# Design review: a minibinder against ComFB

The target was the late competence development protein ComFB from Saccharospirillaceae, possibly a single domain of it.

Target sequence: MTIDTQIANYYEKLVVDELTSRDEVAGKPEDELADIACVALNRLPARYYRFSVDMAFYLSVQEQHQMELAVRDAVTHALKFVQEHGRGGE

Starting design, an 89-residue minibinder: SDLDEFEFSDEEIAAARRRLGMRPFTPEERELFREMQRAQRRAYEEGGEPPEELRRRAERIFRRVAREEGMSFEEAIEDHLRFLRALAQ

Computed backbone of the complex, before any changes:
């Protein structure tokens, strides 16, 4: 079945980009980063698309700004949550 | 409304593109961008979709840009999304 390779959630790209821009993730193992990403994504709505051109065509600058604000907040929360409730330092 | 704060001058657009190392828009590309932003803003506010003809025209121009810049279509789209993110700051 190939439909799982034909759809994507734009928030996944934004969350990963936001995480990798944060100094506090330096040196963390990828498993911990994945946990943080999941916590962040579970606080965000989804923005599904099939083709990148659709995001470029349908996404206004205002909508992009609102998504970036929401992602920033979700990642901040997720960093605290995983630090307090996560698997601990590895 | 809040959407008025995302109406950009030609110089603001050019500055954002320069920061990202992107060439300036041609006049055709700049007009398409403004038309897309107007249609996207209306769709965002009202919950609809931009016109299909505009979507097809935009895709044709992105493919032309990709050929002229020596990159894949997907790379041209990703560059445009990076540009939108820079403007959205």
């Amino acid at each position: 079945m190939t439909i799982d390779t034909q759809i994507a959630n734009y928030y996944e790209k934004l969350v990963v980009d936001e995480l990798t821009s944060r100094d506090e993730v330096a040196g963390k193992p990828e498993d911990e980063l994945a946990d943080i990403a999941c916590v962040a994504l579970n606080r965000l709505p989804a923005r599904y698309y099939r083709f990148s051109v659709d995001m470029a065509f349908y996404l206004s600058v205002q909508e992009q700004h609102q998504m970036e604000l929401a992602v920033r907040d979700a990642v901040t929360h997720a960093l605290k949550f995983v630090q307090e409730h996560g698997r601990g330092g590895e | 409304s809040d959407l008025d704060e995302f109406e950009f001058s030609d110089e603001e657009i050019a500055a954002a593109r320069r920061r990202l190392g992107m060439r300036p828009f041609t006049p055709e590309e700049r007009e398409l961008f403004r038309e897309m932003q107007r249609a996207q803003r209306r769709a965002y506010e009202e919950g609809g979709e931009p016109p299909e003809e505009l979507r097809r025209r935009a895709e044709r121009i992105f493919r032309r840009v990709a050929r002229e810049e020596g990159m894949s279509f997907e790379e041209a789209i990703e560059d445009h999304l990076r540009f939108l993110r820079a403007l959205a700051q």

The binder sat across the target's 52–65 stretch. Its helices 2 and 3 surrounded target F57, while helix 4 ran from target V53 toward K13, D17 and E68. An N-terminal loop lay against target V61, Q62 and H65.

All structures and binding effects described here were computed, not measured. Each mutant was made from the best design so far, called the parent sequence, and replaced it only if predicted to bind better. Mutations always refer to the binder.

## The faces of helices 2 and 4

Q37I and L84N changed two lightly engaged residues: Q37 grazed target V61, and L84 grazed target A56, L59, V61 and Q64. The predicted verdict was essentially unchanged binding. I37 and N84 still brushed target V61, suggesting that neither position bore much load in this parent.

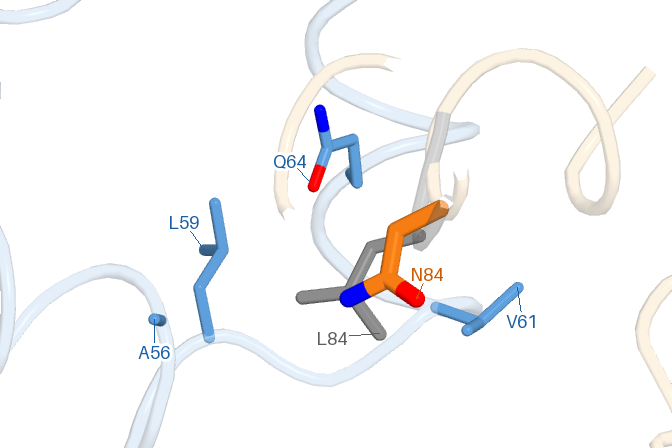
L84N beside target A56, L59, V61 and Q64, with the old side chain gray, the new one orange and target residues blue. Here and below, any dashes link polar atoms that lie close in one sampled model; only those that persist from model to model count as bonds in the text.

E78L replaced a salt bridge partner of target K13, and H80N a histidine just reaching target A56. The mutant behaved as a compromised binder in the prediction. It had no reliable pose, so losing the charge opposite the lysine was only a plausible explanation.

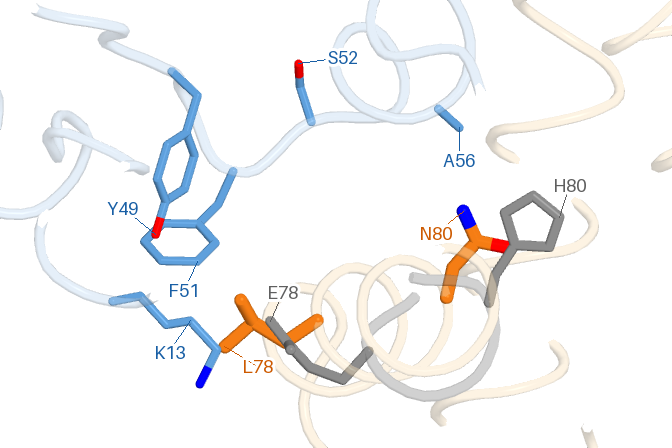
E78L and H80N with target K13, Y49, F51, S52 and A56.

Y44T came with R85V. Y44 had rested on target Q62 and E63, while R85 lay along target L14, D17 and Q64 and formed salt bridges with D17 and E68. The pair lowered predicted affinity, and no dependable pose emerged. Valine offers neither arginine's reach nor its charge, though Y44T may have contributed.

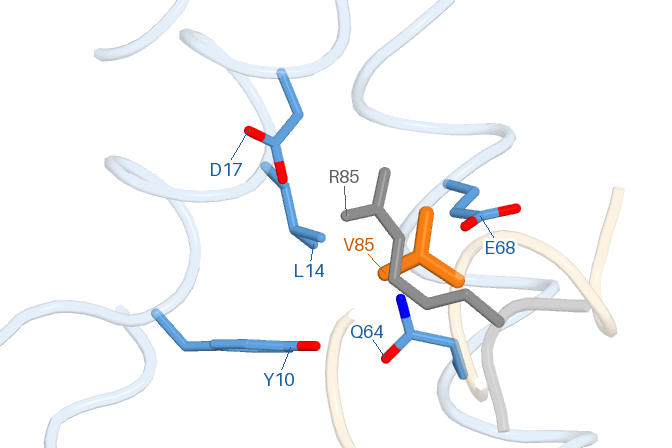
R85V with target Y10, L14, D17, Q64 and E68.

R85L changed the same arginine, alongside E49F at a loop residue lying against target Y58. Predicted affinity worsened, again without a settled pose. Both hydrophobic replacements of R85 had partner mutations, but together they suggested that this acidic patch favored a positive charge.

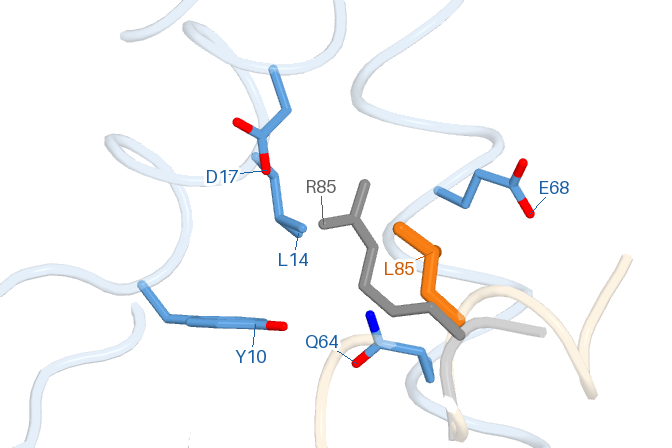
R85L with target Y10, L14, D17, Q64 and E68.

Q40Y and Y44L altered helix 2. Q40 had hydrogen-bonded to the backbone of target A56 and F57 and packed along F57 to S60, with Y44 against target Q62 and E63. The computed verdict was reduced binding, and the pose was uncertain. A rigid ring probably could not reproduce glutamine's backbone bonds, but Y44L was not tested separately.

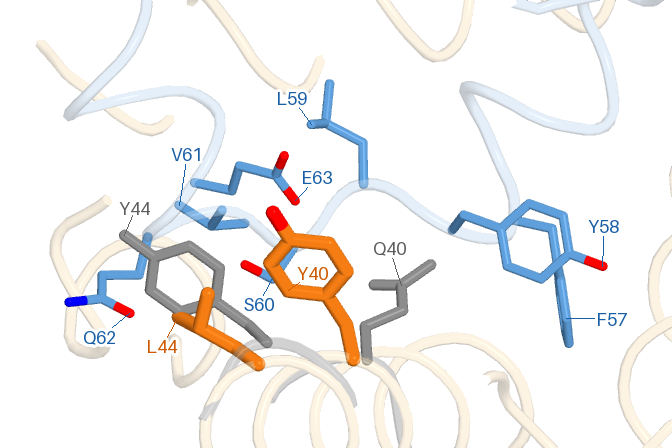
Q40Y and Y44L, laid onto the earlier design's pose, with target F57, Y58, L59, S60, V61, Q62 and E63.

## The N-terminal loop

F6N removed a ring that lay on target V61, Q62 and H65. The mutant was modelled as a binder roughly equivalent to the parent sequence. N6 made no lasting contact, so the ring's packing appeared dispensable.

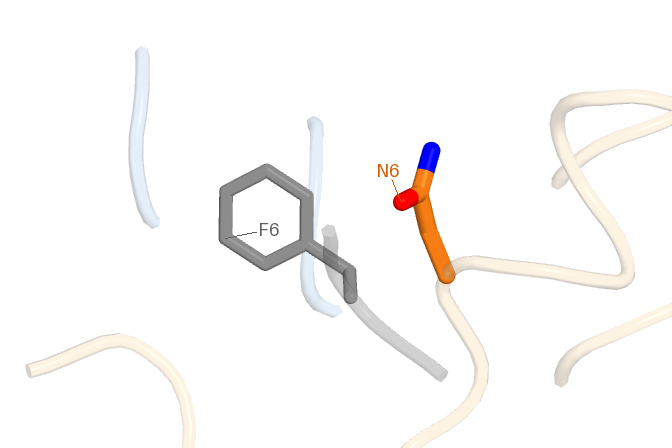
F6N, with the old binder laid onto the new pose and no target residue near enough to draw.

F6M revisited that ring, together with L3V at a residue skimming target Q62. These mutations spared predicted affinity. Neither new side chain held on to the target, again suggesting a loosely attached loop.

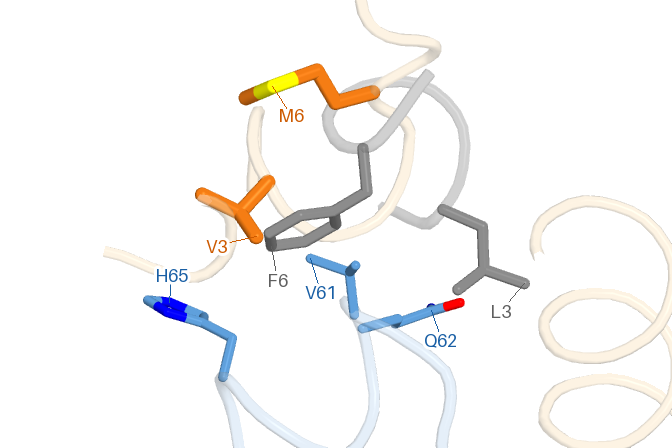
F6M and L3V with target V61, Q62 and H65.

L3F alone enlarged the leucine near target Q62. Predicted affinity was maintained. F3 found no steady partner, so the extra hydrophobic surface apparently went unused.

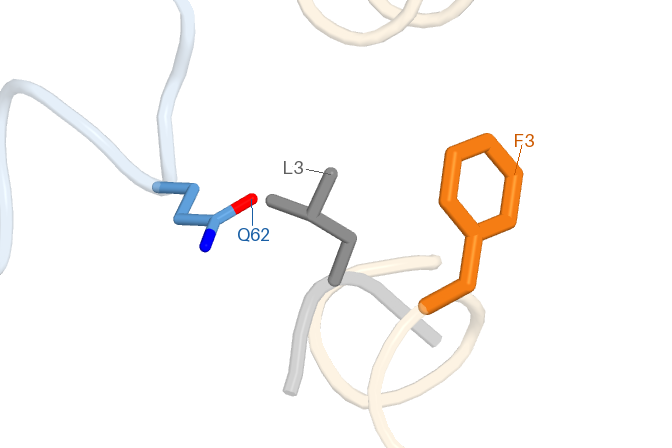
L3F with target Q62.

## Around target V53, A56 and V61

H80Y enlarged the ring grazing target A56, and A88L extended an alanine that packed on target Q64 and H65 and made a backbone hydrogen bond to H65. The predicted verdict was improved binding, and this mutant became the parent sequence. Y80 now packed on target A56, L88 on target V61, Q64 and H65, and binder L81 reached target Y10. Fuller coverage of nonpolar surface was the likely reason, though the credit could not be divided.

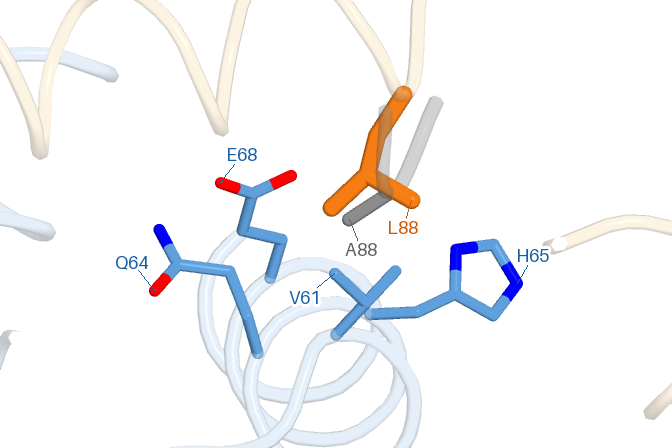
A88L with target V61, Q64, H65 and E68.

E5P in the loop and E59V in helix 3 replaced glutamates without steady target contacts. The mutant behaved as an improved binder in the prediction and was carried forward. P5 remained unengaged and V59 only brushed target V53. A nonpolar neighbor may have suited that valine, but the contacts explained little.

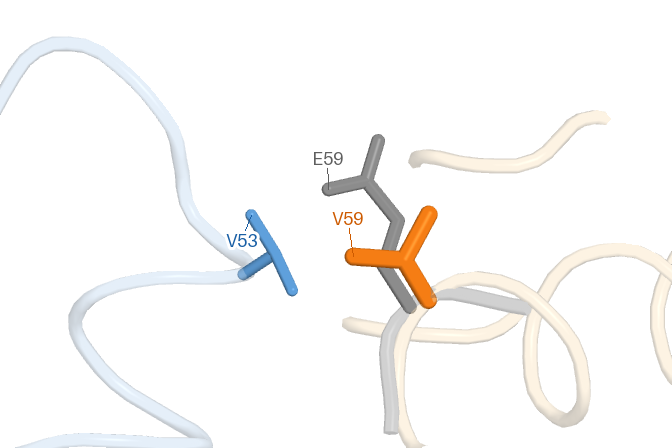
E59V with target V53.

R41S shortened an arginine at the edge of target Q62, and E74L replaced a glutamate hydrogen-bonded to target S52. The mutations severely compromised predicted affinity. S41 bonded to target Q62 and L74 packed on target F51, but the S52 bond vanished, as did binder R85's bond to target Y10. The new contacts apparently could not compensate for the polar ones lost.

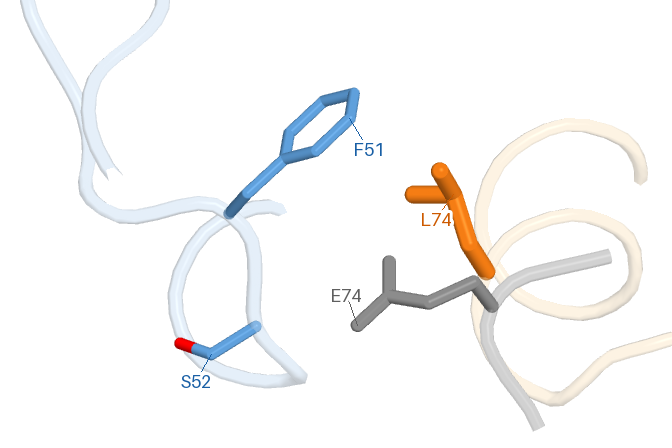
E74L with target F51 and S52.

R55Q came with L81F. R55 had formed a salt bridge with target D54 and lain against F57, while L81 nestled among target Y10, M55 and A56. Predicted affinity worsened sharply, leaving no trustworthy pose. The lost charge, an oversized ring in the leucine's niche, or both could have been responsible.

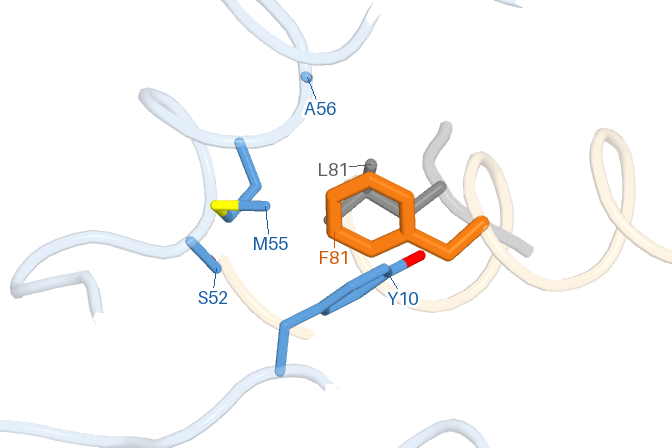
L81F with target Y10, S52, M55 and A56.

## Along helix 4

R38A trimmed an arginine with no steady target contact, and E78D shortened the acid paired with target K13. The computed verdict was improved binding, making this the parent sequence. D78 kept the salt bridge and A38 stayed clear of the target. Binder Q40 gained a bond to the backbone of target L59, M36 reached target A56, and P5 met target Q62 as F6 let go. A subtle reseating may have helped, but neither mutation was isolated.

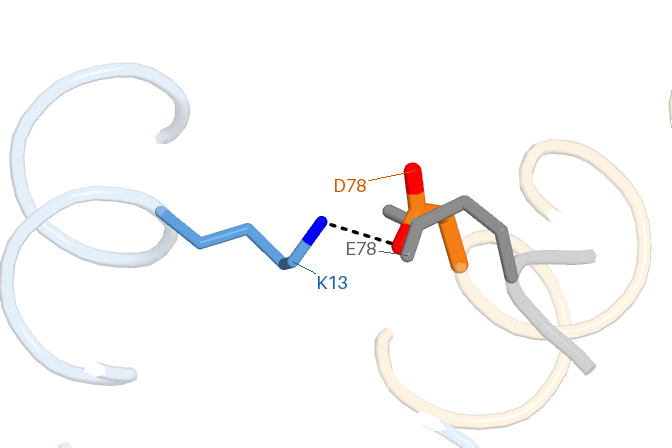
E78D with target K13.

F73L changed a residue that had packed on target V53 at the start but no longer made steady contact. The mutant was predicted to be an improved binder and was kept. L73 also stayed off the target, yet neighboring E74 gained a salt bridge with target K13. The smaller side chain may have let helix 4 settle more favorably.

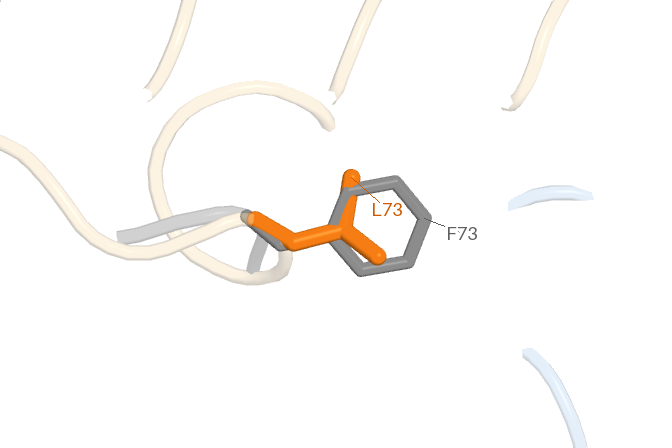
F73L, with no target residue close enough to be drawn.

L87Q put an amide where leucine had rested on target V61. The mutation compromised predicted affinity. Q87 still touched that valine, but binder R85 lost its salt bridge with target E68. A hydrophobic contact here probably helped hold the helix end in place.

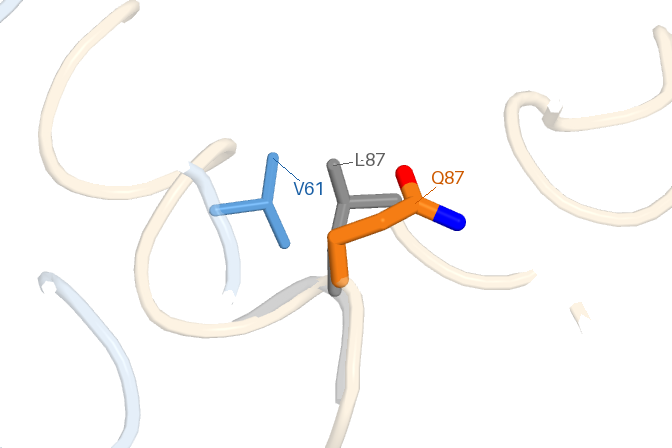
L87Q with target V61.

## The rims at target F57 and K13

E49D shortened the residue against target Y58, while R55Q again changed the arginine engaging target D54 and F57. Predicted affinity fell steeply. D49 kept its contact, and Q55 still packed on target F57 and now bonded to Y58, but the D54 salt bridge was gone and binder P50 left target F57. Both mutants containing R55Q fared far worse, which implicated the charge without isolating it.

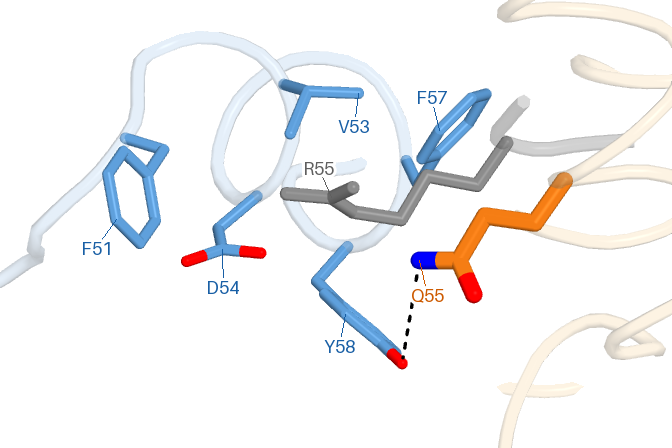
R55Q with target F51, V53, D54, F57 and Y58.

P51I replaced a proline skimming target F57, and E74Q neutralized the acid engaging target K13 and S52. The predicted verdict was reduced binding. Q74 kept the S52 hydrogen bond but lost the salt bridge. I51 made no steady contact and binder E49 left target Y58, so a disturbed loop may have added to the cost.

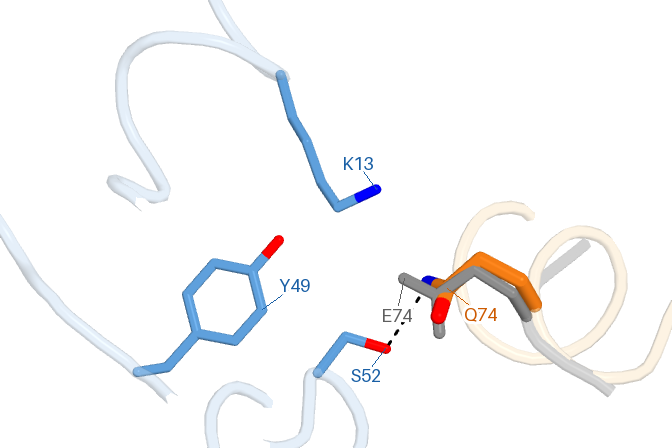
E74Q with target K13, Y49 and S52.

L54Q changed a leucine on target F57, and R82Y an arginine paired with target D17. The mutant behaved as a severely compromised binder in the model. Q54 stayed against the target ring, Y82 only grazed target D17, and binder E74 lost its salt bridge with target K13. A polar group in a hydrophobic cluster and the broken charge pairs were all plausible causes.

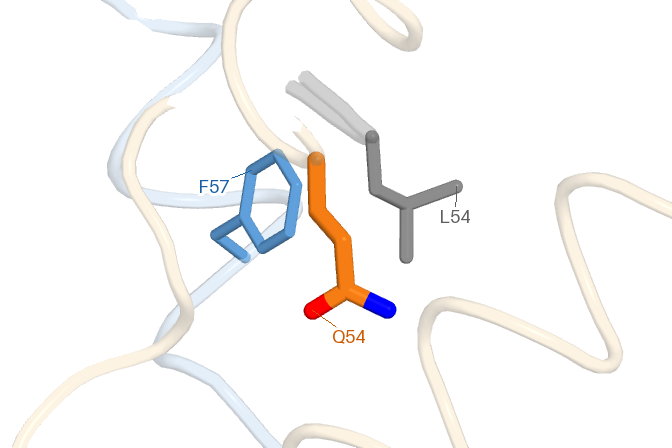
L54Q with target F57.

E74V replaced the acid bonded to target K13 and S52, and Y80L the ring on target A56. The mutations greatly reduced predicted affinity, and no reliable pose remained. Every replacement of E74 had come with another mutation, but the milder loss with glutamine fitted a preference for hydrogen bonding there.

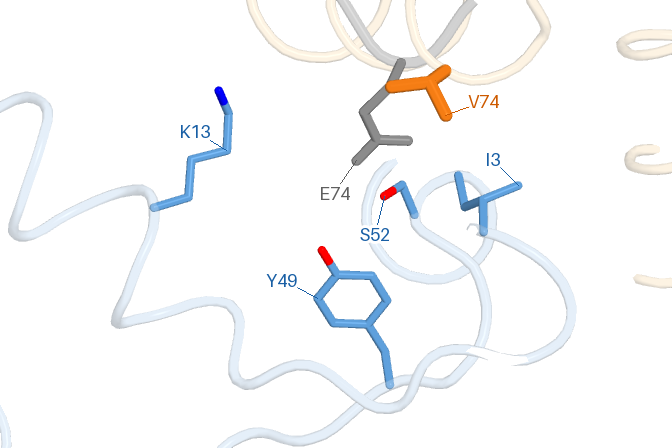
E74V with target I3, K13, Y49 and S52.

## The resulting complex

The best design was the F73L mutant, which also carried E5P, R38A, E59V, E78D, H80Y and A88L. It was predicted to bind far better than the start, with a confidently modelled interface.

Final sequence: SDLDPFEFSDEEIAAARRRLGMRPFTPEERELFREMQAAQRRAYEEGGEPPEELRRRAVRIFRRVAREEGMSLEEAIDDYLRFLRALLQ

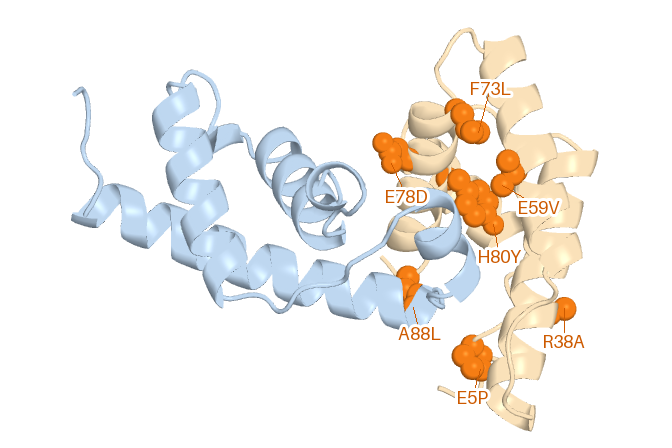
The final complex, with the target pale blue, the binder pale orange and side chains that differ from the start as orange spheres.

## What the target wanted

The predictions favored a hydrophobic center bordered by complementary charges, although most evidence came from paired mutations. Target F57 was enclosed by binder M36, P50, L54 and R55, with Q40 bonding to the adjacent target backbone. Target A56 suited an aromatic residue at binder position 80 and leucine at 81, and target V61 suited leucines at 87 and 88.

Around that center, the predictions favored acids at binder positions 74 and 78 facing target K13, and arginines at 55 for target D54, at 82 for target D17, and at 85 for target D17 and E68. Leucine was preferred to phenylalanine at 73, and positions 3 and 6 were tolerant.

The changes to avoid, by these predictions, were neutralizing those charges, putting polar side chains at 54 or 87, and placing bulky rings at 40 or 81.